Target, a bacterial lytic transglycosylase: MTEIAFGKKVSAAFKDKVITICDELGCDASFLMACMAFETGERFRSNTVNKVSGATGLIQFMPSTAKGLGTTTGKLAAMTEVGQLDYVAQYFKPQKGRLKTLSDVYMAILWPAAVGKAEAFVMFKVPTVQYKQNKGLDSNKDGTVTKGEAAARVQNKLTRGLSDTFRG

Starting binder, a 119-residue nanobody: EVQLLESGGGEVQPGGSLRLSCAASGFLVRYNWMSWYRQAPGKQREWVSHINFLGQTLYAESVKGRFTISRDNAKNTLYLQMSSLRAEDTAVYYCARVLFGKFGDYIVWGQGTLVTVKP

Modelled complex:
Amino acid sequence: MTEIAFGKKVSAAFKDKVITICDELGCDASFLMACMAFETGERFRSNTVNKVSGATGLIQFMPSTAKGLGTTTGKLAAMTEVGQLDYVAQYFKPQKGRLKTLSDVYMAILWPAAVGKAEAFVMFKVPTVQYKQNKGLDSNKDGTVTKGEAAARVQNKLTRGLSDTFRG
Amino acid sequence: EVQLLESGGGEVQPGGSLRLSCAASGFLVRYNWMSWYRQAPGKQREWVSHINFLGQTLYAESVKGRFTISRDNAKNTLYLQMSSLRAEDTAVYYCARVLFGKFGDYIVWGQGTLVTVKP
């Protein structure tokens, strides 16, 4: 039985589907699990909603993203968790074969221009709107947010999810 | 590497037709949100049409009923069939691949193909 990060926190059906999706994508299933854990506060709920942005579900689909996938955030929230994974799969399909690291998986959710780039790749810098809105990610306070700095938050989730408590 | 190569632009009389093509490489059109944009002289680039993963299409109001977006997944090619062309359709037309992101989308552009509708 393959063990993945946070496998103990989800149903067997959910786990098996994540493994299936990630096998098709060429992606480590624990990387996707860590990202979903971060986005849902480790609850893995289809109806996790950011009331300010409208971001919804397992990977916090933005309303525009939901529209692009042929659905709405309301419809996504109403799905089962296993059902919403169909849309997670569709979301990542353009990146098949390019999701080599945890940071690549997270960048595919956040800032797809950074997928395949080095960890030092500068995503945002002063004085852009993106930097101002994401200043808290600039951990060394040098006026830039790099791929590695942004991904550090999901690394902690990966480490936690692979612990004996959550691994399954 | 990802490349988008538009072709099929040219000069046409009002009421005429053109078919634009966009040959894609480095990714599969069938798995991507594909769009056409255009940029008239002195204006900002504007969205024209898109086709999503499921083949569903949407059009800007200014072109609805006159333009048809389509794709040929076997040829990995996106098309825009333009009919009933008007002078205001004169623009550089861009094929685009859109990757959605929570902090912002990433749009990969082709080089563009010029469509000129003569008075």

The site included helical target residues at T65–L69 and Q90–P94, the I109–A113 stretch, and nearby E39, M62, F124, N134 and L137. From the binder's CDR1, Y31, N32 and W33 lay against target K93, P94 and K67/G68, respectively, while F53 in CDR2 met target L69, Q90 and P94. CDR3 supplied the rest through R97, L99, F100, K102, F103 and Y106, including a salt bridge from K102 to target E39 and backbone hydrogen bonds to target I109 and L110.

Numbering is sequential along each chain and follows no antibody scheme. All structures and binding effects were computational predictions, with nothing measured experimentally. Each variant was built from and compared with the reference, the best design up to that point.

## Variant 1

Predicted affinity with F53L, L99V and F100Y showed no real departure from the reference, so the starting design was retained. The smaller L53 lost target L69 and P94, and V99 also lost target P94, while binder L54 picked up target Q90. Y100 reproduced the contacts of phenylalanine. Together, these modest losses of packing appeared tolerable.

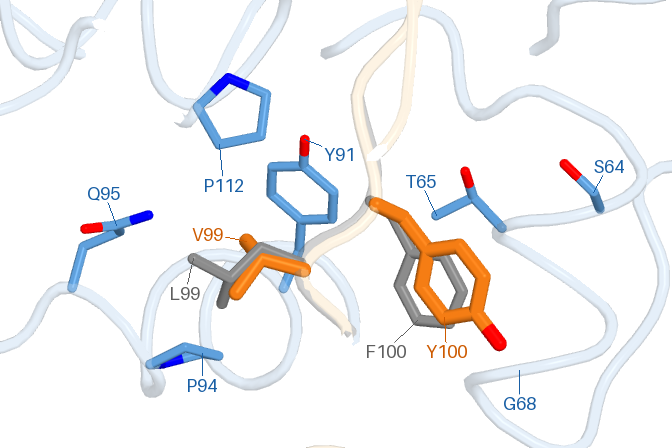
Binder F100Y and L99V near target T65, G68, Y91, P94 and P112, with old side chains gray, new ones orange and target residues blue. Each close-up shows one of several predicted models, with close polar atoms joined by dashes; the discussion ignores those that don't recur across predictions.

## Variant 2

The N32Y, R97Y and G101A variant was predicted to bind far worse than the reference and was dropped. It could not be placed reliably on the target. Previously, binder N32 and R97 had engaged target P94, and binder G101 had sat close to target Y91, I109, L110 and P112. Even a methyl group might crowd that spot, although either bulky tyrosine could also have been responsible.

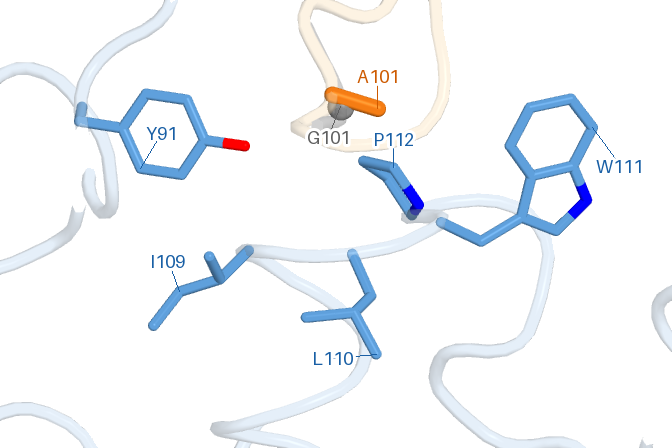
Binder G101A among target Y91, I109, L110, W111 and P112.

## Variant 3

The binder bearing Q56S and F100L was predicted to engage the target less tightly than the reference and was set aside. L100 still met target T65 and G68 and kept its backbone hydrogen bond to target Y91, while S56 lost only a glancing contact with target G70. These small changes did not explain the decline.

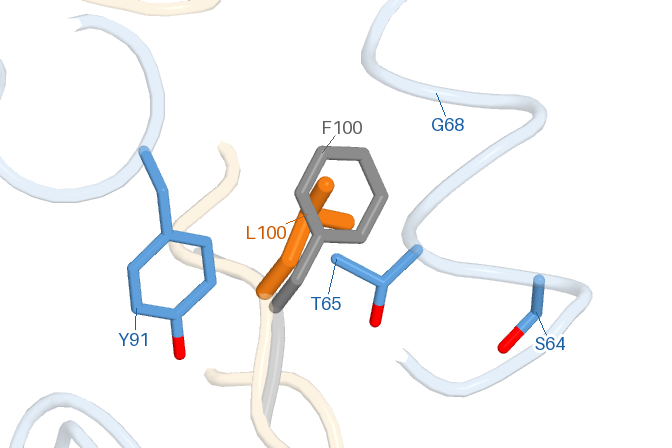
Binder F100L beside target S64, T65, G68 and Y91.

## Variant 4

Here W33H, F100Y and K102W lowered predicted binding and were not kept. W102 preserved the backbone hydrogen bonds and reached target A55 and Q60, but a neutral ring could not replace lysine's salt bridge to target E39. H33 also gave up packing against target K67 and G68. The missing charge pair was a plausible cause, though it was not tested alone.

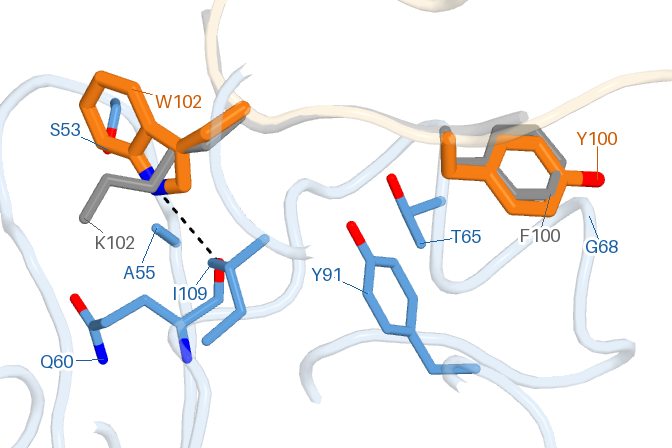
Binder K102W and F100Y with target A55, Q60, T65, G68, Y91 and I109.

## Variant 5

With Y31L, N32L and F103Y, computed affinity was sharply lowered relative to the reference, which stayed in place. Both leucines kept their predecessors' partners, and Y103 gained a hydrogen bond to target N134 while losing target L137. Elsewhere, binder F53 and R97 both let go of target P94, suggesting that disruption around this proline outweighed the new polar contact.

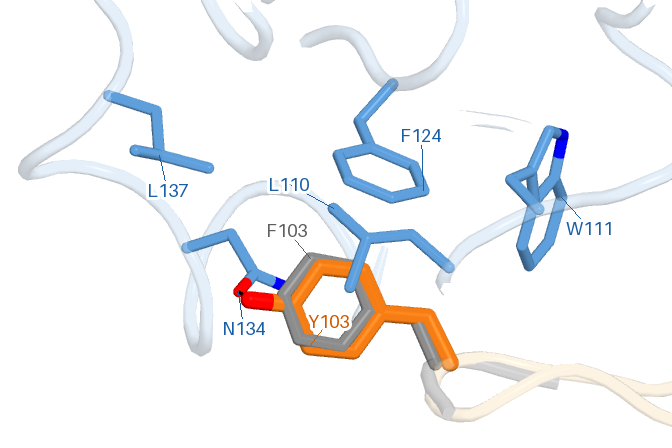
Binder F103Y near target L110, W111, F124, N134 and L137.

## Variant 6

Given L99Y and F103S, the variant was expected to roughly equal the reference in binding, and it was not adopted. Y99 extended its packing to target Q95. The small, polar S103 lost target L137 but hydrogen-bonded to target N134 and stayed against target L110, W111 and F124. Either the ring at 103 was dispensable or the larger residue at 99 compensated.

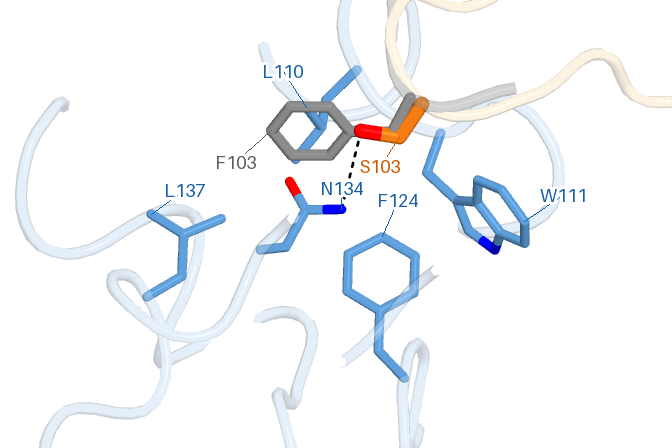
Binder F103S near target L110, W111, F124, N134 and L137.

## Variant 7

Predicted affinity with L54I, L99G and F100Y showed a steep decline from the reference, and the set was discarded. Without a side chain, G99 lost target P94 and only grazed target P112. Binder N32 and F53 also came away from target P94, while Y100 kept its contacts and added target S64. Glycine may have both emptied the space between the prolines and loosened CDR3.

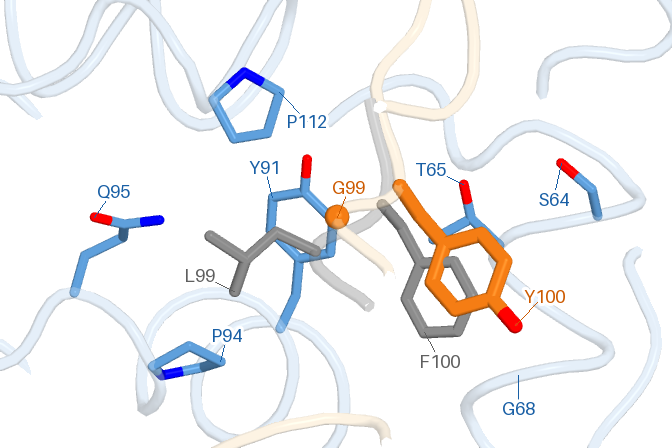
Binder F100Y and L99G with target S64, T65, G68, Y91, P94 and P112.

## Variant 8

The L58W, L99A and F103V variant was judged far worse than the reference in modelled binding and went no further. W58 found target L69 and G70, but A99 lost target P94, as did binder R97, and V103 lost target N134 and L137. As with glycine, a very small residue at 99 seemed costly, although the shortened side chain at 103 may have contributed.

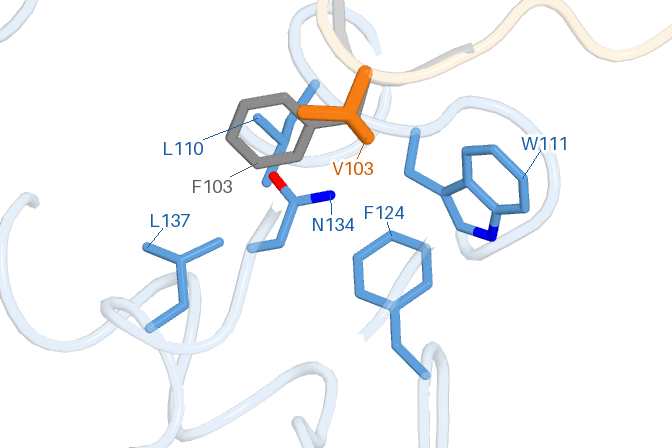
Binder F103V near target L110, W111, F124, N134 and L137.

## Variant 9

The binder bearing W33T and L58W was predicted to engage the target about as tightly as the reference, which remained unchanged. T33 gave up the tryptophan's packing against target K67 and G68, while W58 settled against target G70. One ring may have compensated for the other along this edge of the site.

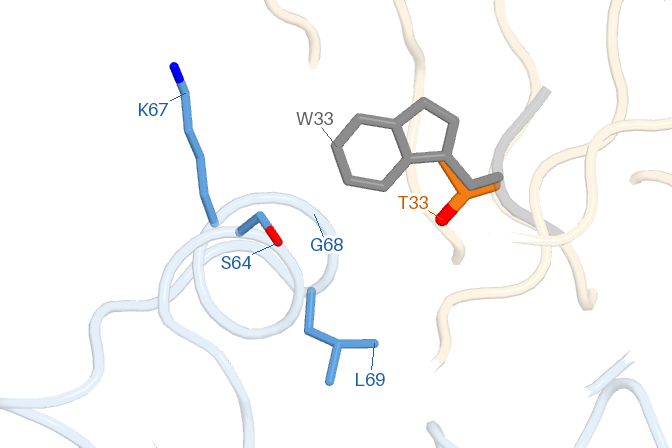
Binder W33T beside target S64, K67, G68 and L69.

## Variant 10

Here N52L and Q56T kept predicted binding about steady and were not carried forward. L52 gained packing against target L69, and T56 made no lasting contact. Binder F53 exchanged target L69 and P94 for target K93, and binder W33 lost target G68. Contacts seemed to be redistributed without a net benefit.

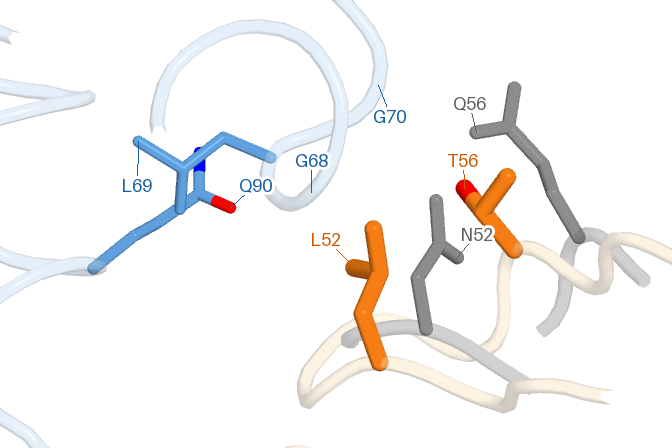
Binder N52L and Q56T with target G68, L69, G70 and Q90.

## Variant 11

With W33F and F103M, computed affinity was raised, and this variant became the reference. F33 kept target G68 but lost target K67. M103 retained the backbone hydrogen bond and packing against target L110, W111, F124 and N134, losing only target L137. Flexible methionine or the smaller ring at 33 may have fitted more comfortably, but the contacts alone did not account for the gain.

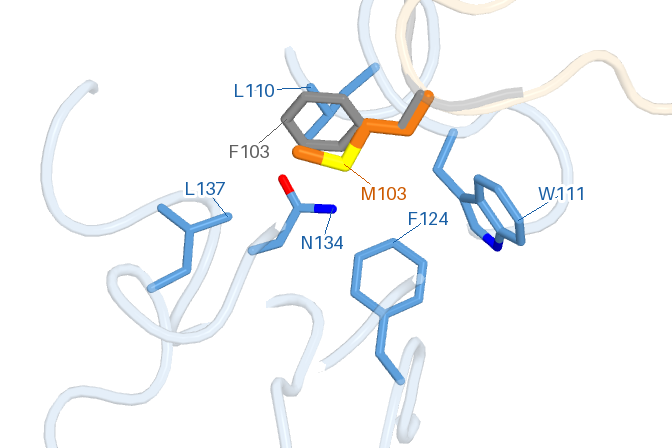
Binder F103M near target L110, W111, F124, N134 and L137.

## Variant 12

Given Y31W, R97Y and G104K, the variant was expected to fall short of the reference in binding and was dropped. W31 still lay against target K93, while Y97 lost the arginine's by now marginal contact with target P94. K104 formed a backbone hydrogen bond to target L110 and leaned on target W111, which binder M103 no longer reached. The added side chain may have displaced its neighbor.

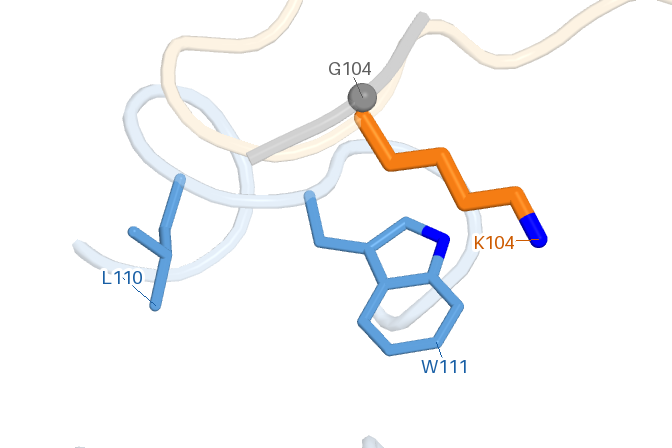
Binder G104K beside target L110 and W111.

## Variant 13

Predicted affinity with Y31D, L99F and M103L improved on the reference, and all three were carried forward. D31 added a salt bridge to target K93, and F99 reached target Q95 while keeping target P94 and P112. L103 matched methionine's contacts. Binder F33 also shifted from target G68 to target L69 and P94, and binder H50 hydrogen-bonded to the backbone of target G68. Charge pairing and aromatic packing against prolines were both plausible contributors.

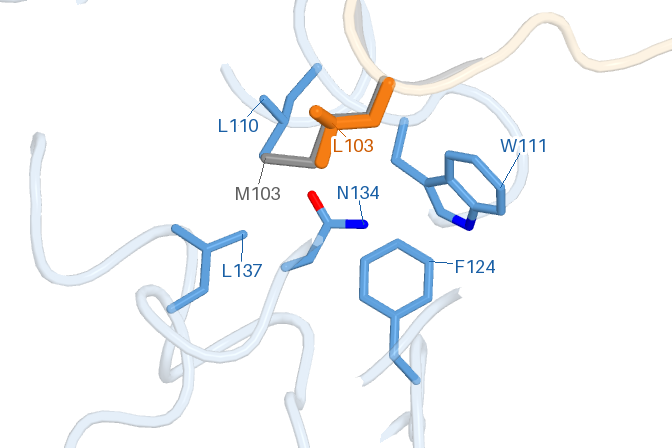
Binder M103L near target L110, W111, F124, N134 and L137.

## Variant 14

The F33L and L58G variant was predicted to bind worse than the reference and was not kept. L33 lost target L69 and P94, G58 lost target K67, and binder H50 released target G68. Although binder R97 regained its hydrogen bond to target P94, trimming both side chains apparently left the target's K67–L69 stretch poorly covered.

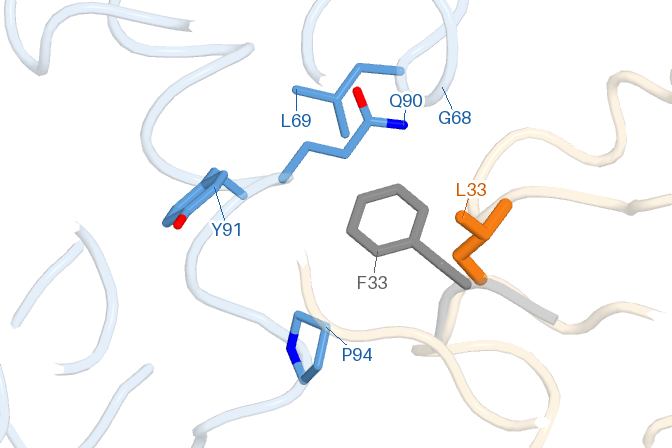
Binder F33L with target G68, L69, Q90, Y91 and P94.

## Variant 15

The binder bearing F53L, L54R and F100Y was predicted to engage the target more tightly than the reference and replaced it. Where leucine had only brushed target Q90, the long R54 packed against and hydrogen-bonded to target Y87 and Q90. L53 kept only target K93, and Y100 matched phenylalanine's contacts. F53L and F100Y had been part of a neutral set in variant 1, which pointed toward the arginine without isolating it.

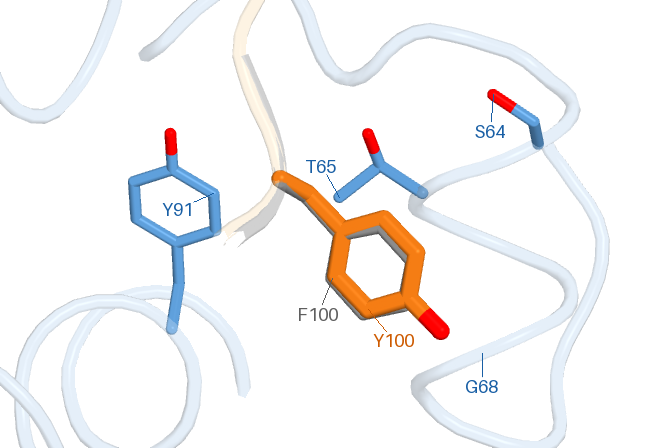
Binder F100Y beside target S64, T65, G68 and Y91.

## Variant 16

Here R54H, G101Y and G104I greatly lowered predicted binding and were discarded. No dependable model of the complex emerged, so the new contacts were unknown. Both glycines had lain close to target L110 and P112, where bulky replacements could clash or distort CDR3. The shorter histidine might also have forfeited arginine's hydrogen bonds to target Y87 and Q90.

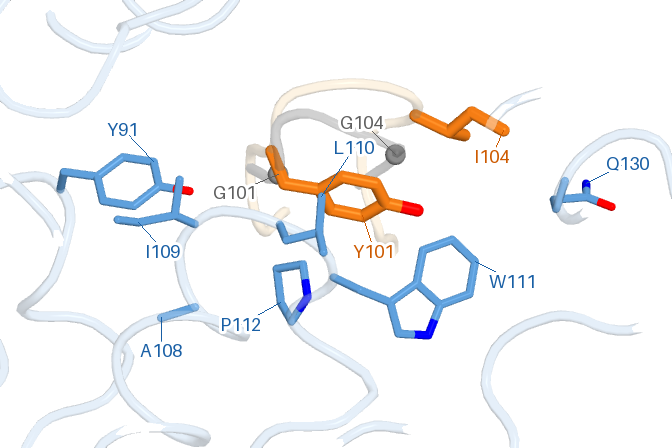
Binder G101Y and G104I among target Y91, A108–P112 and Q130.

## Variant 17

With Q56N, L58Y and G104W, computed affinity was lowered, and the reference stood. W104 rested against target W111 and Q130, but binder L103 lost target W111, echoing variant 12. Y58 also lost target K67, and binder F33 and N52 lost target G68. The new packing seemed too little to offset these losses.

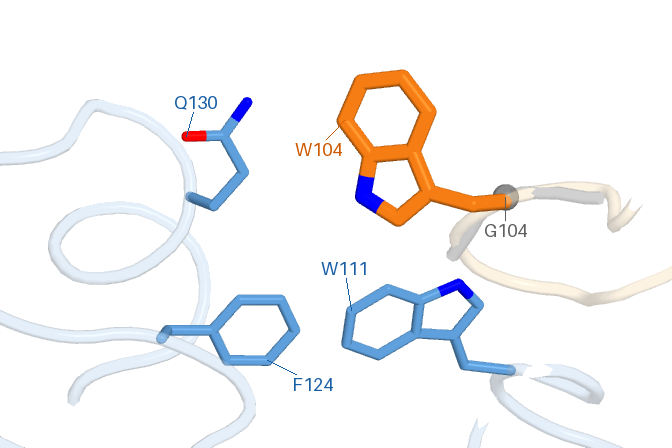
Binder G104W beside target W111, F124 and Q130.

## Variant 18

Given L28I, V29L and Y106D, the variant was expected to roughly match the reference in binding and was not adopted. Binder positions 28 and 29 had no stable contact before or after. D106 met target P112 and A113 as tyrosine had, suggesting that this position did not require a ring.

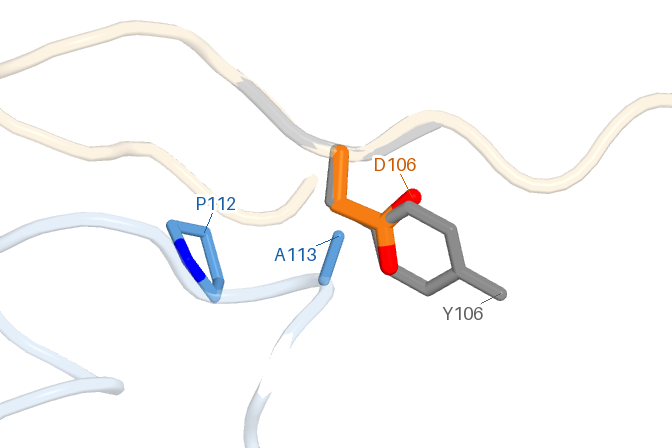
Binder Y106D beside target P112 and A113.

## The resulting design

The best design overall was variant 15: EVQLLESGGGEVQPGGSLRLSCAASGFLVRDNFMSWYRQAPGKQREWVSHINLRGQTLYAESVKGRFTISRDNAKNTLYLQMSSLRAEDTAVYYCARVFYGKLGDYIVWGQGTLVTVKP

It carried Y31D, W33F, F53L, L54R, L99F, F100Y and F103L. It was predicted to bind far better than the starting design, and its interface was modelled with confidence.

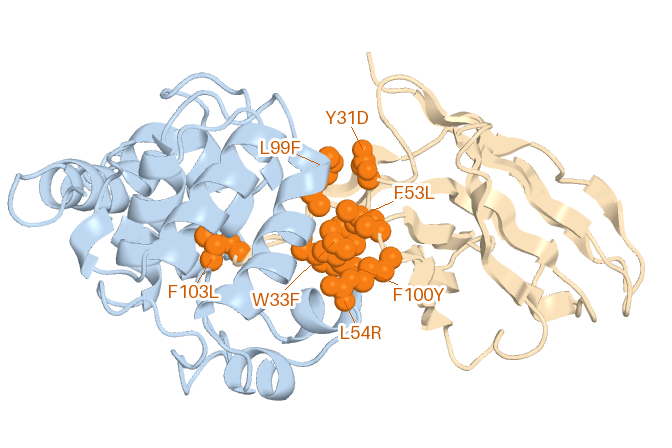
The final complex, with the target pale blue, the binder pale orange and side chains that differ from the start as orange spheres.

## What the target wants

Because mutations always came in groups, preferences at single positions remained inferences. In CDR3, the predictions favored K102 paired with target E39, and the backbone of binder residues 102 and 103 hydrogen-bonded to target I109 and L110. They favored a substantial side chain at 99, with phenylalanine spanning target P94, Q95 and P112, and an aromatic ring at 100 against target T65 and G68. Leucine or methionine at 103 suited the largely hydrophobic patch of target L110, W111 and F124. Binder R97, together with N32 from CDR1, held target P94.

Elsewhere, the predictions favored aspartate at 31 opposite target K93, phenylalanine at 33 over target G68, L69 and P94, and arginine at 54 reaching target Y87 and Q90. Binder H50, N52 and L58 covered target K67 and G68, while binder positions 28, 29, 53 and 106 appeared to tolerate the substitutions tried.

The predictions disfavored every variant that replaced binder G101 or G104, shrank position 99 to alanine or glycine, or gave up binder N32, R97 or K102. Overall, they favored keeping the glycines and backbone pairing of CDR3 intact, covering the target's prolines, and adding complementary polar contacts from CDR1 and CDR2.